# Fitting a nanobody to an acidic helical surface

A surface that mixes charged side chains with small hydrocarbon patches poses a chemical problem: a binder must cover the nonpolar parts without stranding charged groups away from water. The site studied here, on a MarR-type helix-turn-helix protein from Pseudonocardiaceae, was of this kind, with aspartates, glutamate and arginines set among alanines, leucines and valines.

Target sequence: MSHPDPAETLRLLSMAKREASHRMEEALRAVGADIDRWRVLSLLVARGGCPMNVVAEHALLLAPKCSKLVDRMVAANLVLRRPDDLDRRRVLIFASARGREALTRWDAAVDEVGAQLAELLGEDAAVLDAVLRRLASGARSDPAASRTAG

Starting nanobody: QVQLVESGGGSVQAGGSLRLSCAASGTEVYIKNMGWFRQAPGKEREGVAALLVGGGRTYYADSVKGRFTVSLDNAKNTVYLQMNSLKPEDTALYYCAASFSYFLGALGPEPYAYWGQGTQVTVSA

This is the structural model for those sequences.
């Protein structure tokens, strides 16, 4: 097989990210959402209350941008802030009841995009997920920590 | 946080049917993918069937297509696996799995974060 060209590989990765992001943004816009808010609510509903730094890391946002986003989401009654009962120096971000209801609709739009991409990739979809997880974790992730939740 | 409890396993003769259930508790809504996996003695765990909760789209391993059907009862927060025309090769411990994160390879086990304890299915010749 031909040798991979690292510059072309990185270019293709950028193009793939651009295409996937466009499809996601379009679908979420149709239901009144965007990728950033969807990521924040997805995390909070799945894990419960999270401090701002955890939210920012998950949403792939720098702290100032994440803080502004959370402020807007609080104003829209999608999330709320509460002191951490275990460490009062921390404030936790939670999904509100309205935020949980919104996420249900937003997830339906995201699932449709995911189905389109999975159909395009066929059997390669699982391979792509595995490769991307390896790239995102650097050398490798700790499988035991990743598999146990709850 | 999320507990998955499988039921419906048992022994059946080849050609028979079983329906497995997986009840999810400890979560309000946010299972995005549900999957059924199985592991026979001495073999690796393999994906059997999966369902994308939001869109309802289903996926099946080639070995079970046309014989197995996955479905969801939203009101009971329960996923079912209807297994028809069972073969001795279907004998395995069957696991329900769930993910709150979206991922593309629905029959791949690695992205699933929550797993049940398993229910045994035994198919005699």
């Amino acid at each position: 097989m031909s040798h991979p060209d690292p510059a072309e590989t990185l270019r293709l990765l950028s193009m793939a990210k651009r295409e996937a992001s466009h499809r996601m943004e379009e679908a979420l816009r149709a239901v009144g959402a965007d990728i950033d808010r969807w990521r924040v609510l997805s995390l909070l509903v799945a894990r419960g209350g999270c401090p701002m730094n955890v939210v920012a890391e998950h949403a792939l946002l720098l702290a100032p941008k994440c803080s502004k986003l959370v402020d807007r989401m609080v104003a829209a009654n999608l999330v709320l802030r509460r002191p951490d009962d275990l460490d009062r120096r921390r404030v936790l971000i939670f999904a509100s009841a309205r935020g949980r209801e919104a996420l249900t609709r937003w997830d339906a739009a995201v699932d449709e995009v995911g189905a389109q991409l999975a159909e395009l990739l066929g059997e390669d979809a699982a391979v792509l997920d595995a490769v991307l997880r390896r790239l995102a974790s650097g050398a490798r992730s700790d499988p035991a920590a990743s598999r146990t939740a709850g | 946080q999320v507990q998955l409890v499988e039921s419906g396993g048992g022994s059946v003769q080849a050609g028979g049917s079983l329906r497995l259930s997986c009840a999810a508790s400890g979560t309000e809504v946010y299972i995005k993918n549900m999957g059924w996996f199985r592991q026979a003695p001495g073999k690796e765990r393999e994906g059997v069937a999966a369902l994308l909760v939001g869109g309802g789209r289903t996926y099946y391993a080639d070995s079970v297509k046309g014989r197995f059907t996955v479905s969801l009862d939203n009101a009971k927060n329960t996923v079912y696996l209807q297994m028809n025309s069972l073969k001795p090769e279907d004998t395995a411990l069957y696991y329900c799995a769930a993910s709150f994160s979206y991922f593309l390879g629905a029959l791949g086990p690695e992205p699933y974060a929550y797993w049940g304890q398993g229910t045994q299915v035994t198919v005699s010749a």

Residues are numbered sequentially along each chain, not by an antibody scheme. All structures and outcomes came from computer prediction, and none was measured in an assay.

In the starting model, the binder's CDR1 placed Tyr30 against target Val45 and Leu103, and Lys32 in a salt bridge with target Asp107. CDR2 touched target Ala115 through Arg57, while CDR3 reached from target Ala46 to Arg133. Each mutant was built on, and compared with, the current lead, initially this starting design.

## 1. Pro111Glu and Tyr114Val

These CDR3 mutations left predicted binding about the same and were not kept. Pro111 had rested on target Arg133, whereas glutamate formed a salt bridge with it and lay against target Asp129. Valine lost Tyr114's faint contact with target Ala46. The new ion pair brought no net benefit in this combination.

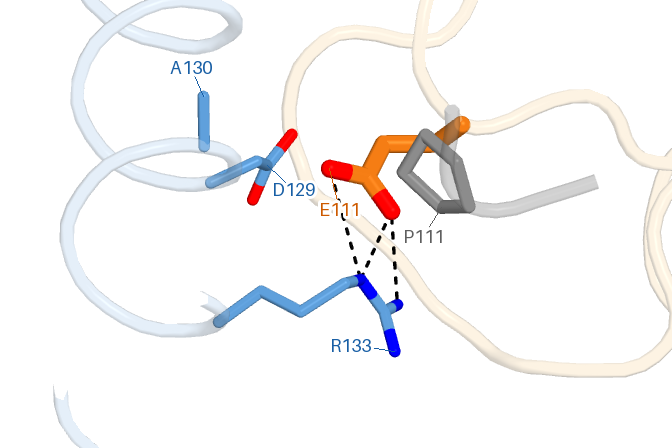
Pro111Glu near target Asp129, Ala130 and Arg133, with the old side chain gray, the new one orange and target residues blue. Throughout, dashed lines are the polar contacts of just the one model drawn; the text follows the consensus of the predictions, so the two can differ.

## 2. Gly54Ala

Gly54Ala, in CDR2, was expected to help and became the current lead. Glycine had only grazed target Ala108 and Asp111, but alanine packed against target Asp107. Binder Tyr102 also moved from target Gly114 to Asp107, hydrogen-bonding to its backbone. The methyl group probably filled a small gap.

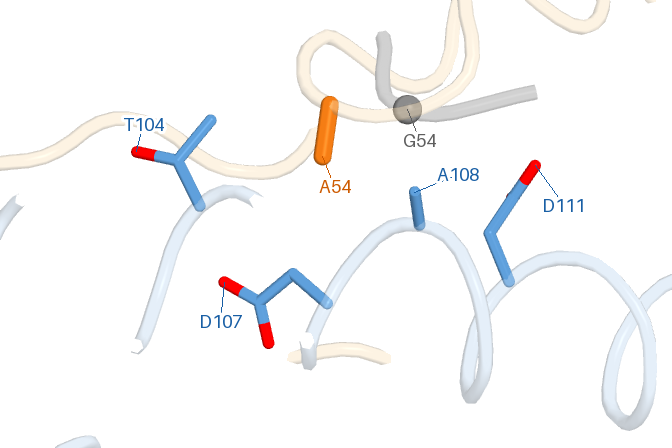
Gly54Ala with target Thr104, Asp107, Ala108 and Asp111.

## 3. Gly55Ser

Predicted binding was stronger with Gly55Ser, which was carried forward. Where this CDR2 glycine had scarcely reached target Ala108 and Asp111, serine sat against Asp111 and hydrogen-bonded to it through both backbone and side chain. A small hydroxyl donor likely suited the carboxylate. Binder Tyr102 meanwhile left target Asp107 and Asp111 and returned to Gly114.

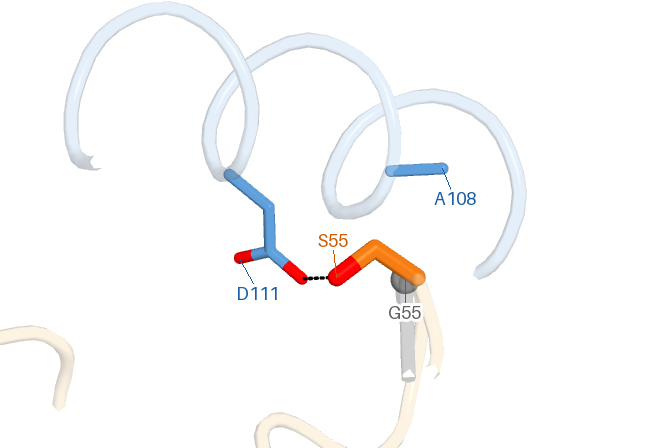
Gly55Ser beside target Ala108 and Asp111.

## 4. Gly105Ala

This CDR3 mutant scored level with the current lead and was set aside. Alanine preserved glycine's backbone hydrogen bond to target Asp129 and added contact with target Ala125 and Ala126. There was apparently room for a methyl group, but little reward for it.

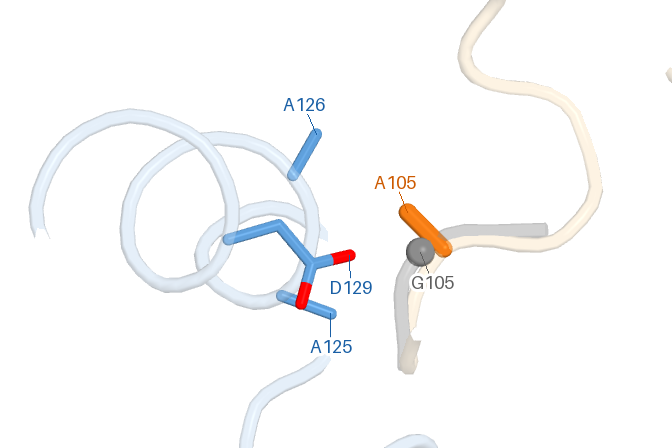
Gly105Ala with target Ala125, Ala126 and Asp129.

## 5. Ser101Trp

Ser101Trp scored above the current lead and replaced it. The CDR3 serine had made no lasting contact, whereas tryptophan lay across target Ser42, Leu43, Ala46 and His58. Its broad ring plausibly buried a largely nonpolar patch that serine could not reach. Binder Tyr30 also gained hydrogen bonds to target Thr104, while Tyr102 lost its bond to the target Gly114 backbone.

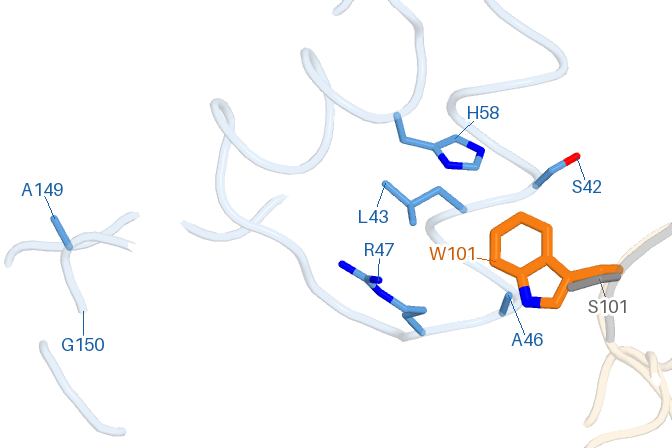
Ser101Trp among target Ser42, Leu43, Ala46, Arg47 and His58.

## 6. Tyr102Val

Tyr102Val made no clear difference to predicted binding and was not retained. The CDR3 tyrosine had packed against target Val110 and Gly114, while valine merely brushed target Asp107, Val110 and Asp111. The ring therefore seemed dispensable in this design.

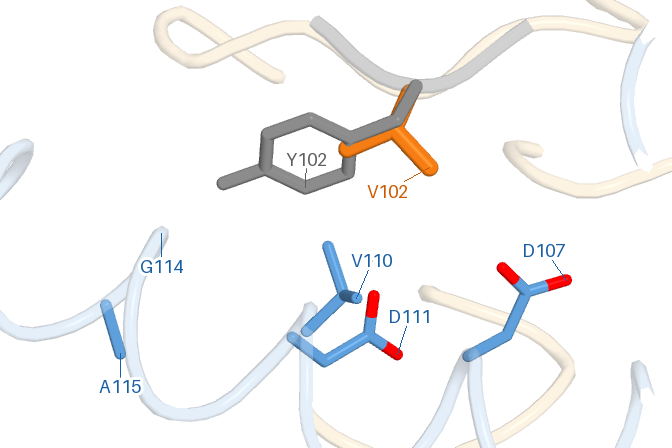
Tyr102Val near target Asp107, Val110, Asp111 and Gly114.

## 7. Tyr30Asp

Predicted binding was far weaker with Tyr30Asp, and tyrosine stayed. This CDR1 residue had covered target Val45 and Leu103 and hydrogen-bonded to target Thr104 and Asp107. Aspartate retained only the Val45 contact, and binder Asp62 came close to the like-charged target Glu123. Exchanging a ring with a donor hydroxyl for a short anion probably sacrificed both packing and polar complementarity.

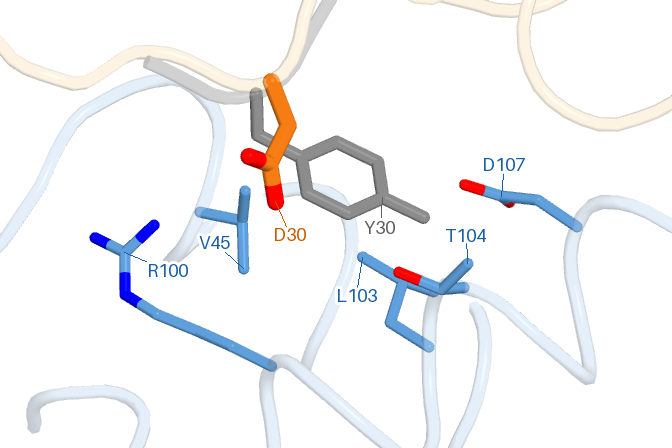
Tyr30Asp with target Val45, Leu103, Thr104 and Asp107.

## 8. Arg57Ile and Pro111Gly

Together these mutations were expected to help, and both entered the current lead. In CDR2, Arg57 had formed a salt bridge with target Glu112 and touched Ala115; isoleucine instead packed on target Asp111 and Glu112. In CDR3, position 111 only skimmed target Arg133 before and after.

Binder Tyr30, Ser55 and Tyr59 gained packing on target Asp107, Ala108 and Ala118, respectively, although Tyr30 lost its bonds to Thr104 and binder Lys32 packed less on Asp107. CDR2 may have seated more closely, but neither mutation could be credited alone.

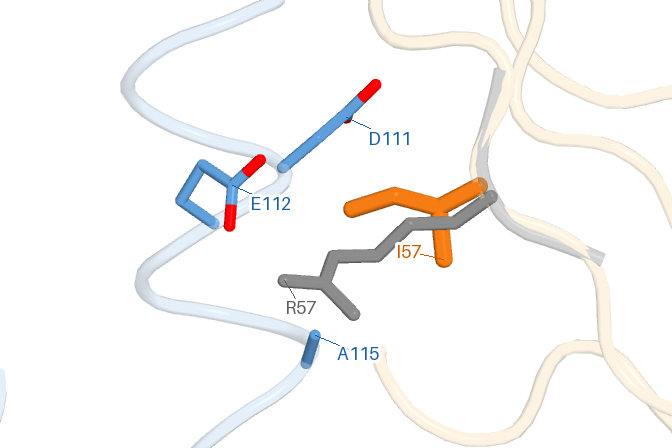
Arg57Ile beside target Asp111, Glu112 and Ala115.

## 9. Ser55His and Glu110Trp

This pair scored far below the current lead and was discarded. Ser55 had touched target Ala108 and hydrogen-bonded to Asp111, while CDR3's Glu110 had rested on target Ala130. The mutant could not be placed reliably on the target, so its contacts were unknown. Crowding at position 55 was plausible, but the tryptophan could also have been responsible.

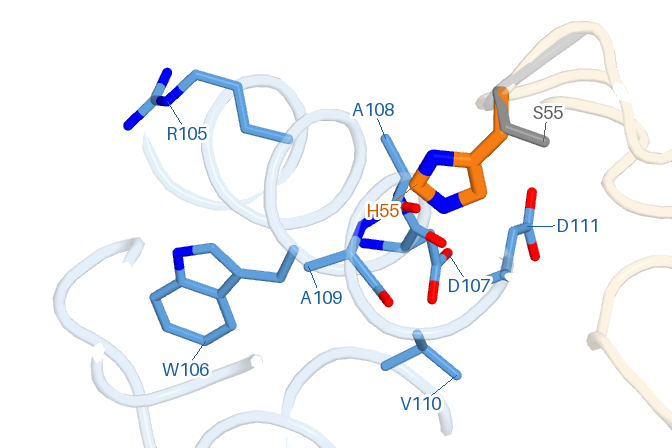
Ser55His, with the mutant laid onto the earlier design's pose, near target Asp107, Ala108 and Asp111.

## 10. Phe103Tyr and Glu110Ser

Predicted binding held steady with these CDR3 mutations, which were not adopted. Phe103 had hardly touched target Asp129, but tyrosine packed on both Asp129 and Arg133. Serine gave up Glu110's contact with target Ala130 and only grazed Arg133. Binder Tyr30 added hydrogen bonds to the target backbone, yet gains and losses may have cancelled.

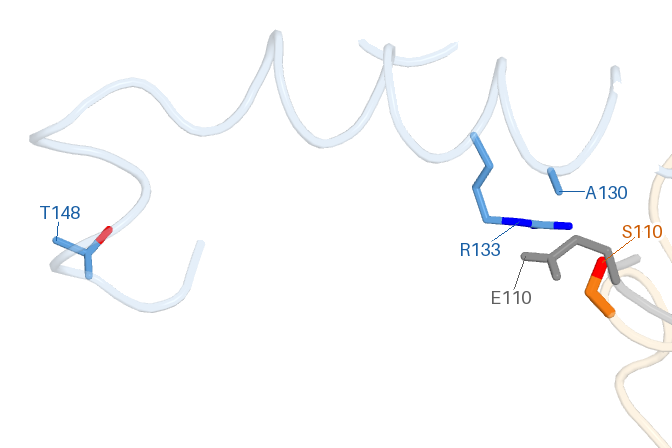
Glu110Ser near target Ala130 and Arg133.

## 11. Phe103Trp

Phe103Trp was expected neither to help nor to hurt, so phenylalanine remained. The larger ring turned a marginal contact with target Asp129 into packing on Asp129 and Arg133. Covering more of this charged patch seemed to be worth little.

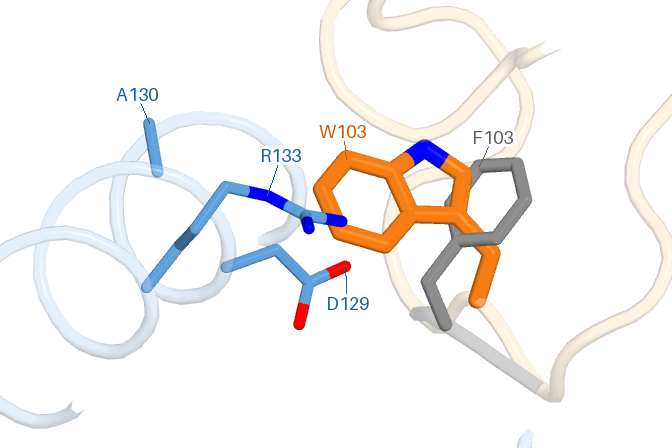
Phe103Trp with target Asp129, Ala130 and Arg133.

## 12. Phe103Tyr and Gly111Asp

This combination weakened predicted binding and was dropped. Tyrosine leaned more fully on target Asp129. Aspartate, replacing a glycine that scarcely met target Arg133, formed a salt bridge with it but also approached the negative Asp129. Binder Ser55 and Glu110 lost packing on target Ala108 and Ala130. Repulsion may have offset the ion pair, although the aspartate was not tested alone.

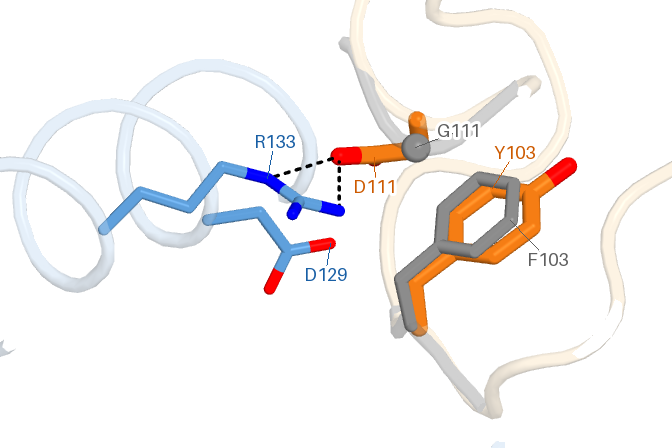
Gly111Asp and Phe103Tyr beside target Asp129 and Arg133.

## 13. Leu52Ile

Leu52Ile, in CDR2, scored far below the current lead and was rejected. Both isomers packed on target Asp111, and the only loss was binder Ser55's contact with target Ala108. The contacts did not explain so large an effect; branching nearer the backbone may have disturbed the loop.

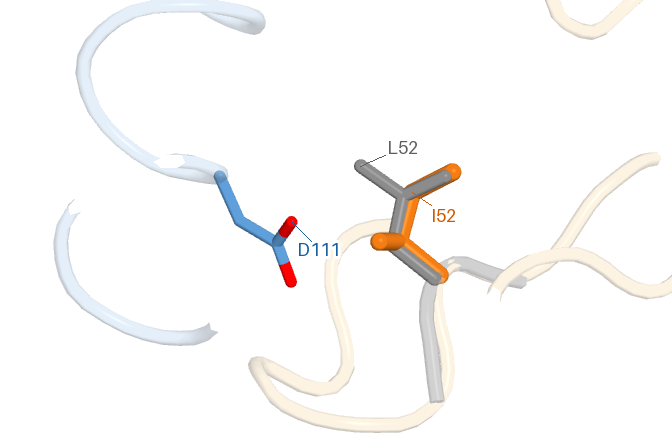
Leu52Ile against target Asp111.

## 14. Ala54Phe and Trp101Lys

These mutations were expected to hurt greatly, and neither was kept. Ala54 had fitted against target Asp107 and Ala108, whereas phenylalanine touched Thr104 and Ala108. Lysine held none of Trp101's contacts with target Leu43, Ala46 and His58. Uncovering that patch was a likely cost, though bulk at position 54 may have contributed.

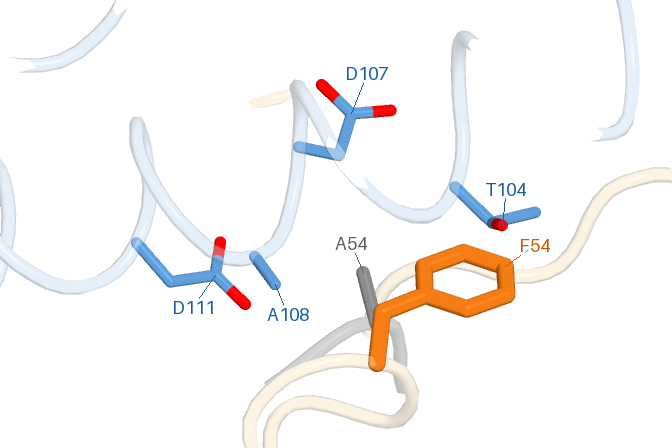
Ala54Phe with target Thr104, Asp107, Ala108 and Asp111.

## 15. Phe103Tyr and Gly108Phe

Predicted binding was weaker for this CDR3 pair, leaving the current lead unchanged. Tyrosine firmed up the contact with target Asp129, and phenylalanine packed on target Ala126, which glycine had only brushed. Binder Glu110 lost target Ala130. Since Phe103Tyr had appeared in a neutral mutant, suspicion fell on position 108, without proof.

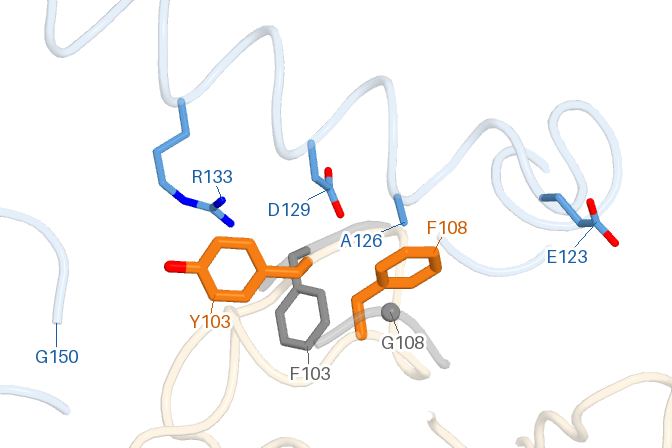
Phe103Tyr and Gly108Phe near target Ala126, Asp129 and Arg133.

## 16. Gly105His

Gly105His was expected to hurt and was not carried forward. Like alanine earlier, histidine kept the backbone hydrogen bond to target Asp129 and reached target Ala125 and Ala126. However, binder Tyr59 lost target Ala118, and binder Tyr102 lost target Trp38 and Val110. A ring may have shifted the binder where a methyl group had fitted.

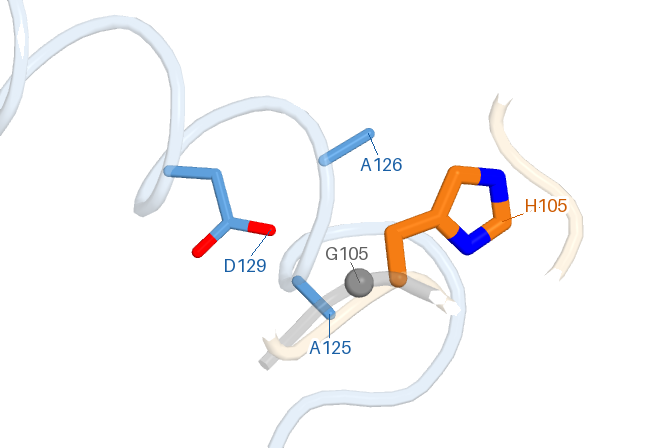
Gly105His with target Ala125, Ala126 and Asp129.

## 17. Tyr59Ala

This CDR2 mutant scored about the same as the current lead, which stood. Alanine abandoned tyrosine's contact with target Ala118, while binder Ile57 picked up target Ala115 and the CDR1 residues added contacts. The tyrosine's contribution appeared small or replaceable.

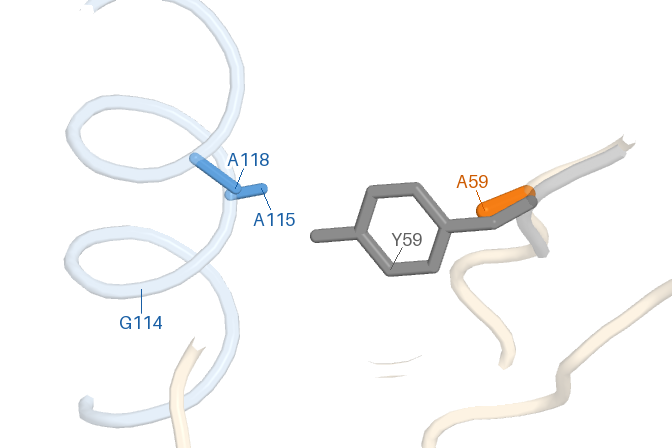
Tyr59Ala near target Gly114, Ala115 and Ala118.

## 18. Gly108Leu

With Gly108Leu, predicted binding was weaker, and glycine was retained. Leucine packed on target Ala126, previously just within reach, but binder Ser55 lost target Ala108 and binder Tyr102 lost target Trp38 and Val110. Together with the phenylalanine mutant, this suggested that CDR3 needed glycine's small size or backbone freedom here.

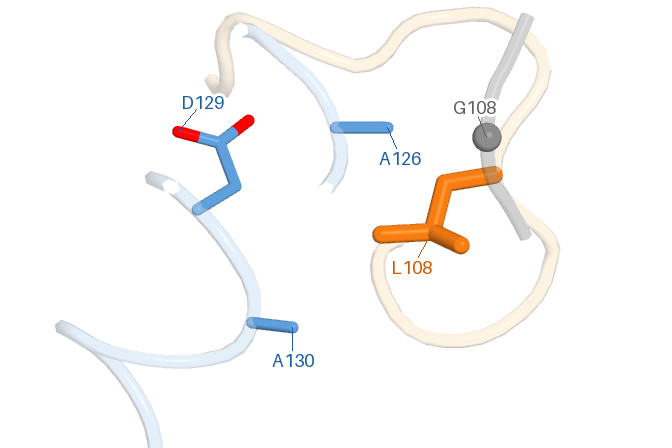
Gly108Leu with target Ala126, Asp129 and Ala130.

## The resulting design

The best design overall was mutant 8, carrying Gly54Ala, Gly55Ser, Arg57Ile, Ser101Trp and Pro111Gly. It scored far above the starting nanobody, and its interface was predicted with confidence.

Final sequence: QVQLVESGGGSVQAGGSLRLSCAASGTEVYIKNMGWFRQAPGKEREGVAALLVASGITYYADSVKGRFTVSLDNAKNTVYLQMNSLKPEDTALYYCAASFWYFLGALGPEGYAYWGQGTQVTVSA

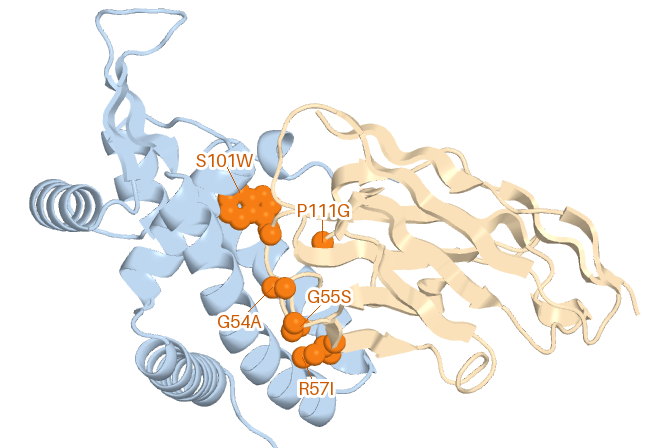
The whole final complex, with the target pale blue, the binder pale orange and side chains that differ from the start as orange spheres.

## What the target wants from a binder

The predictions favored aromatic residues on two mostly nonpolar patches: binder Tyr30 over target Val45 and Leu103, with a hydrogen bond to Asp107, and binder Trp101 over target Leu43, Ala46 and His58. Along target Asp107 to Glu112, they favored a close-fitting CDR2, with leucine at 52, a small alanine at 54 and a hydrogen-bonding serine at 55. Ile57 was favored in company with Gly111.

Binder Lys32's salt bridge to target Asp107, Phe100's packing on target Ala46 and the backbone bonds from Leu104 and Gly105 to target Asp129 were present in both the starting and final models, though their worth was never isolated. Binder positions 59, 102 and 103 tolerated the substitutions tried singly.

The predictions argued against aspartate at binder position 30, isoleucine at 52 and bulky side chains at 105 or 108, and less certainly against large rings at 54 or 55. Mutants that added a salt bridge to target Arg133 showed no predicted gain. Overall, the models favored side chains sized to the available space over extra contacts made at the expense of the surrounding fit.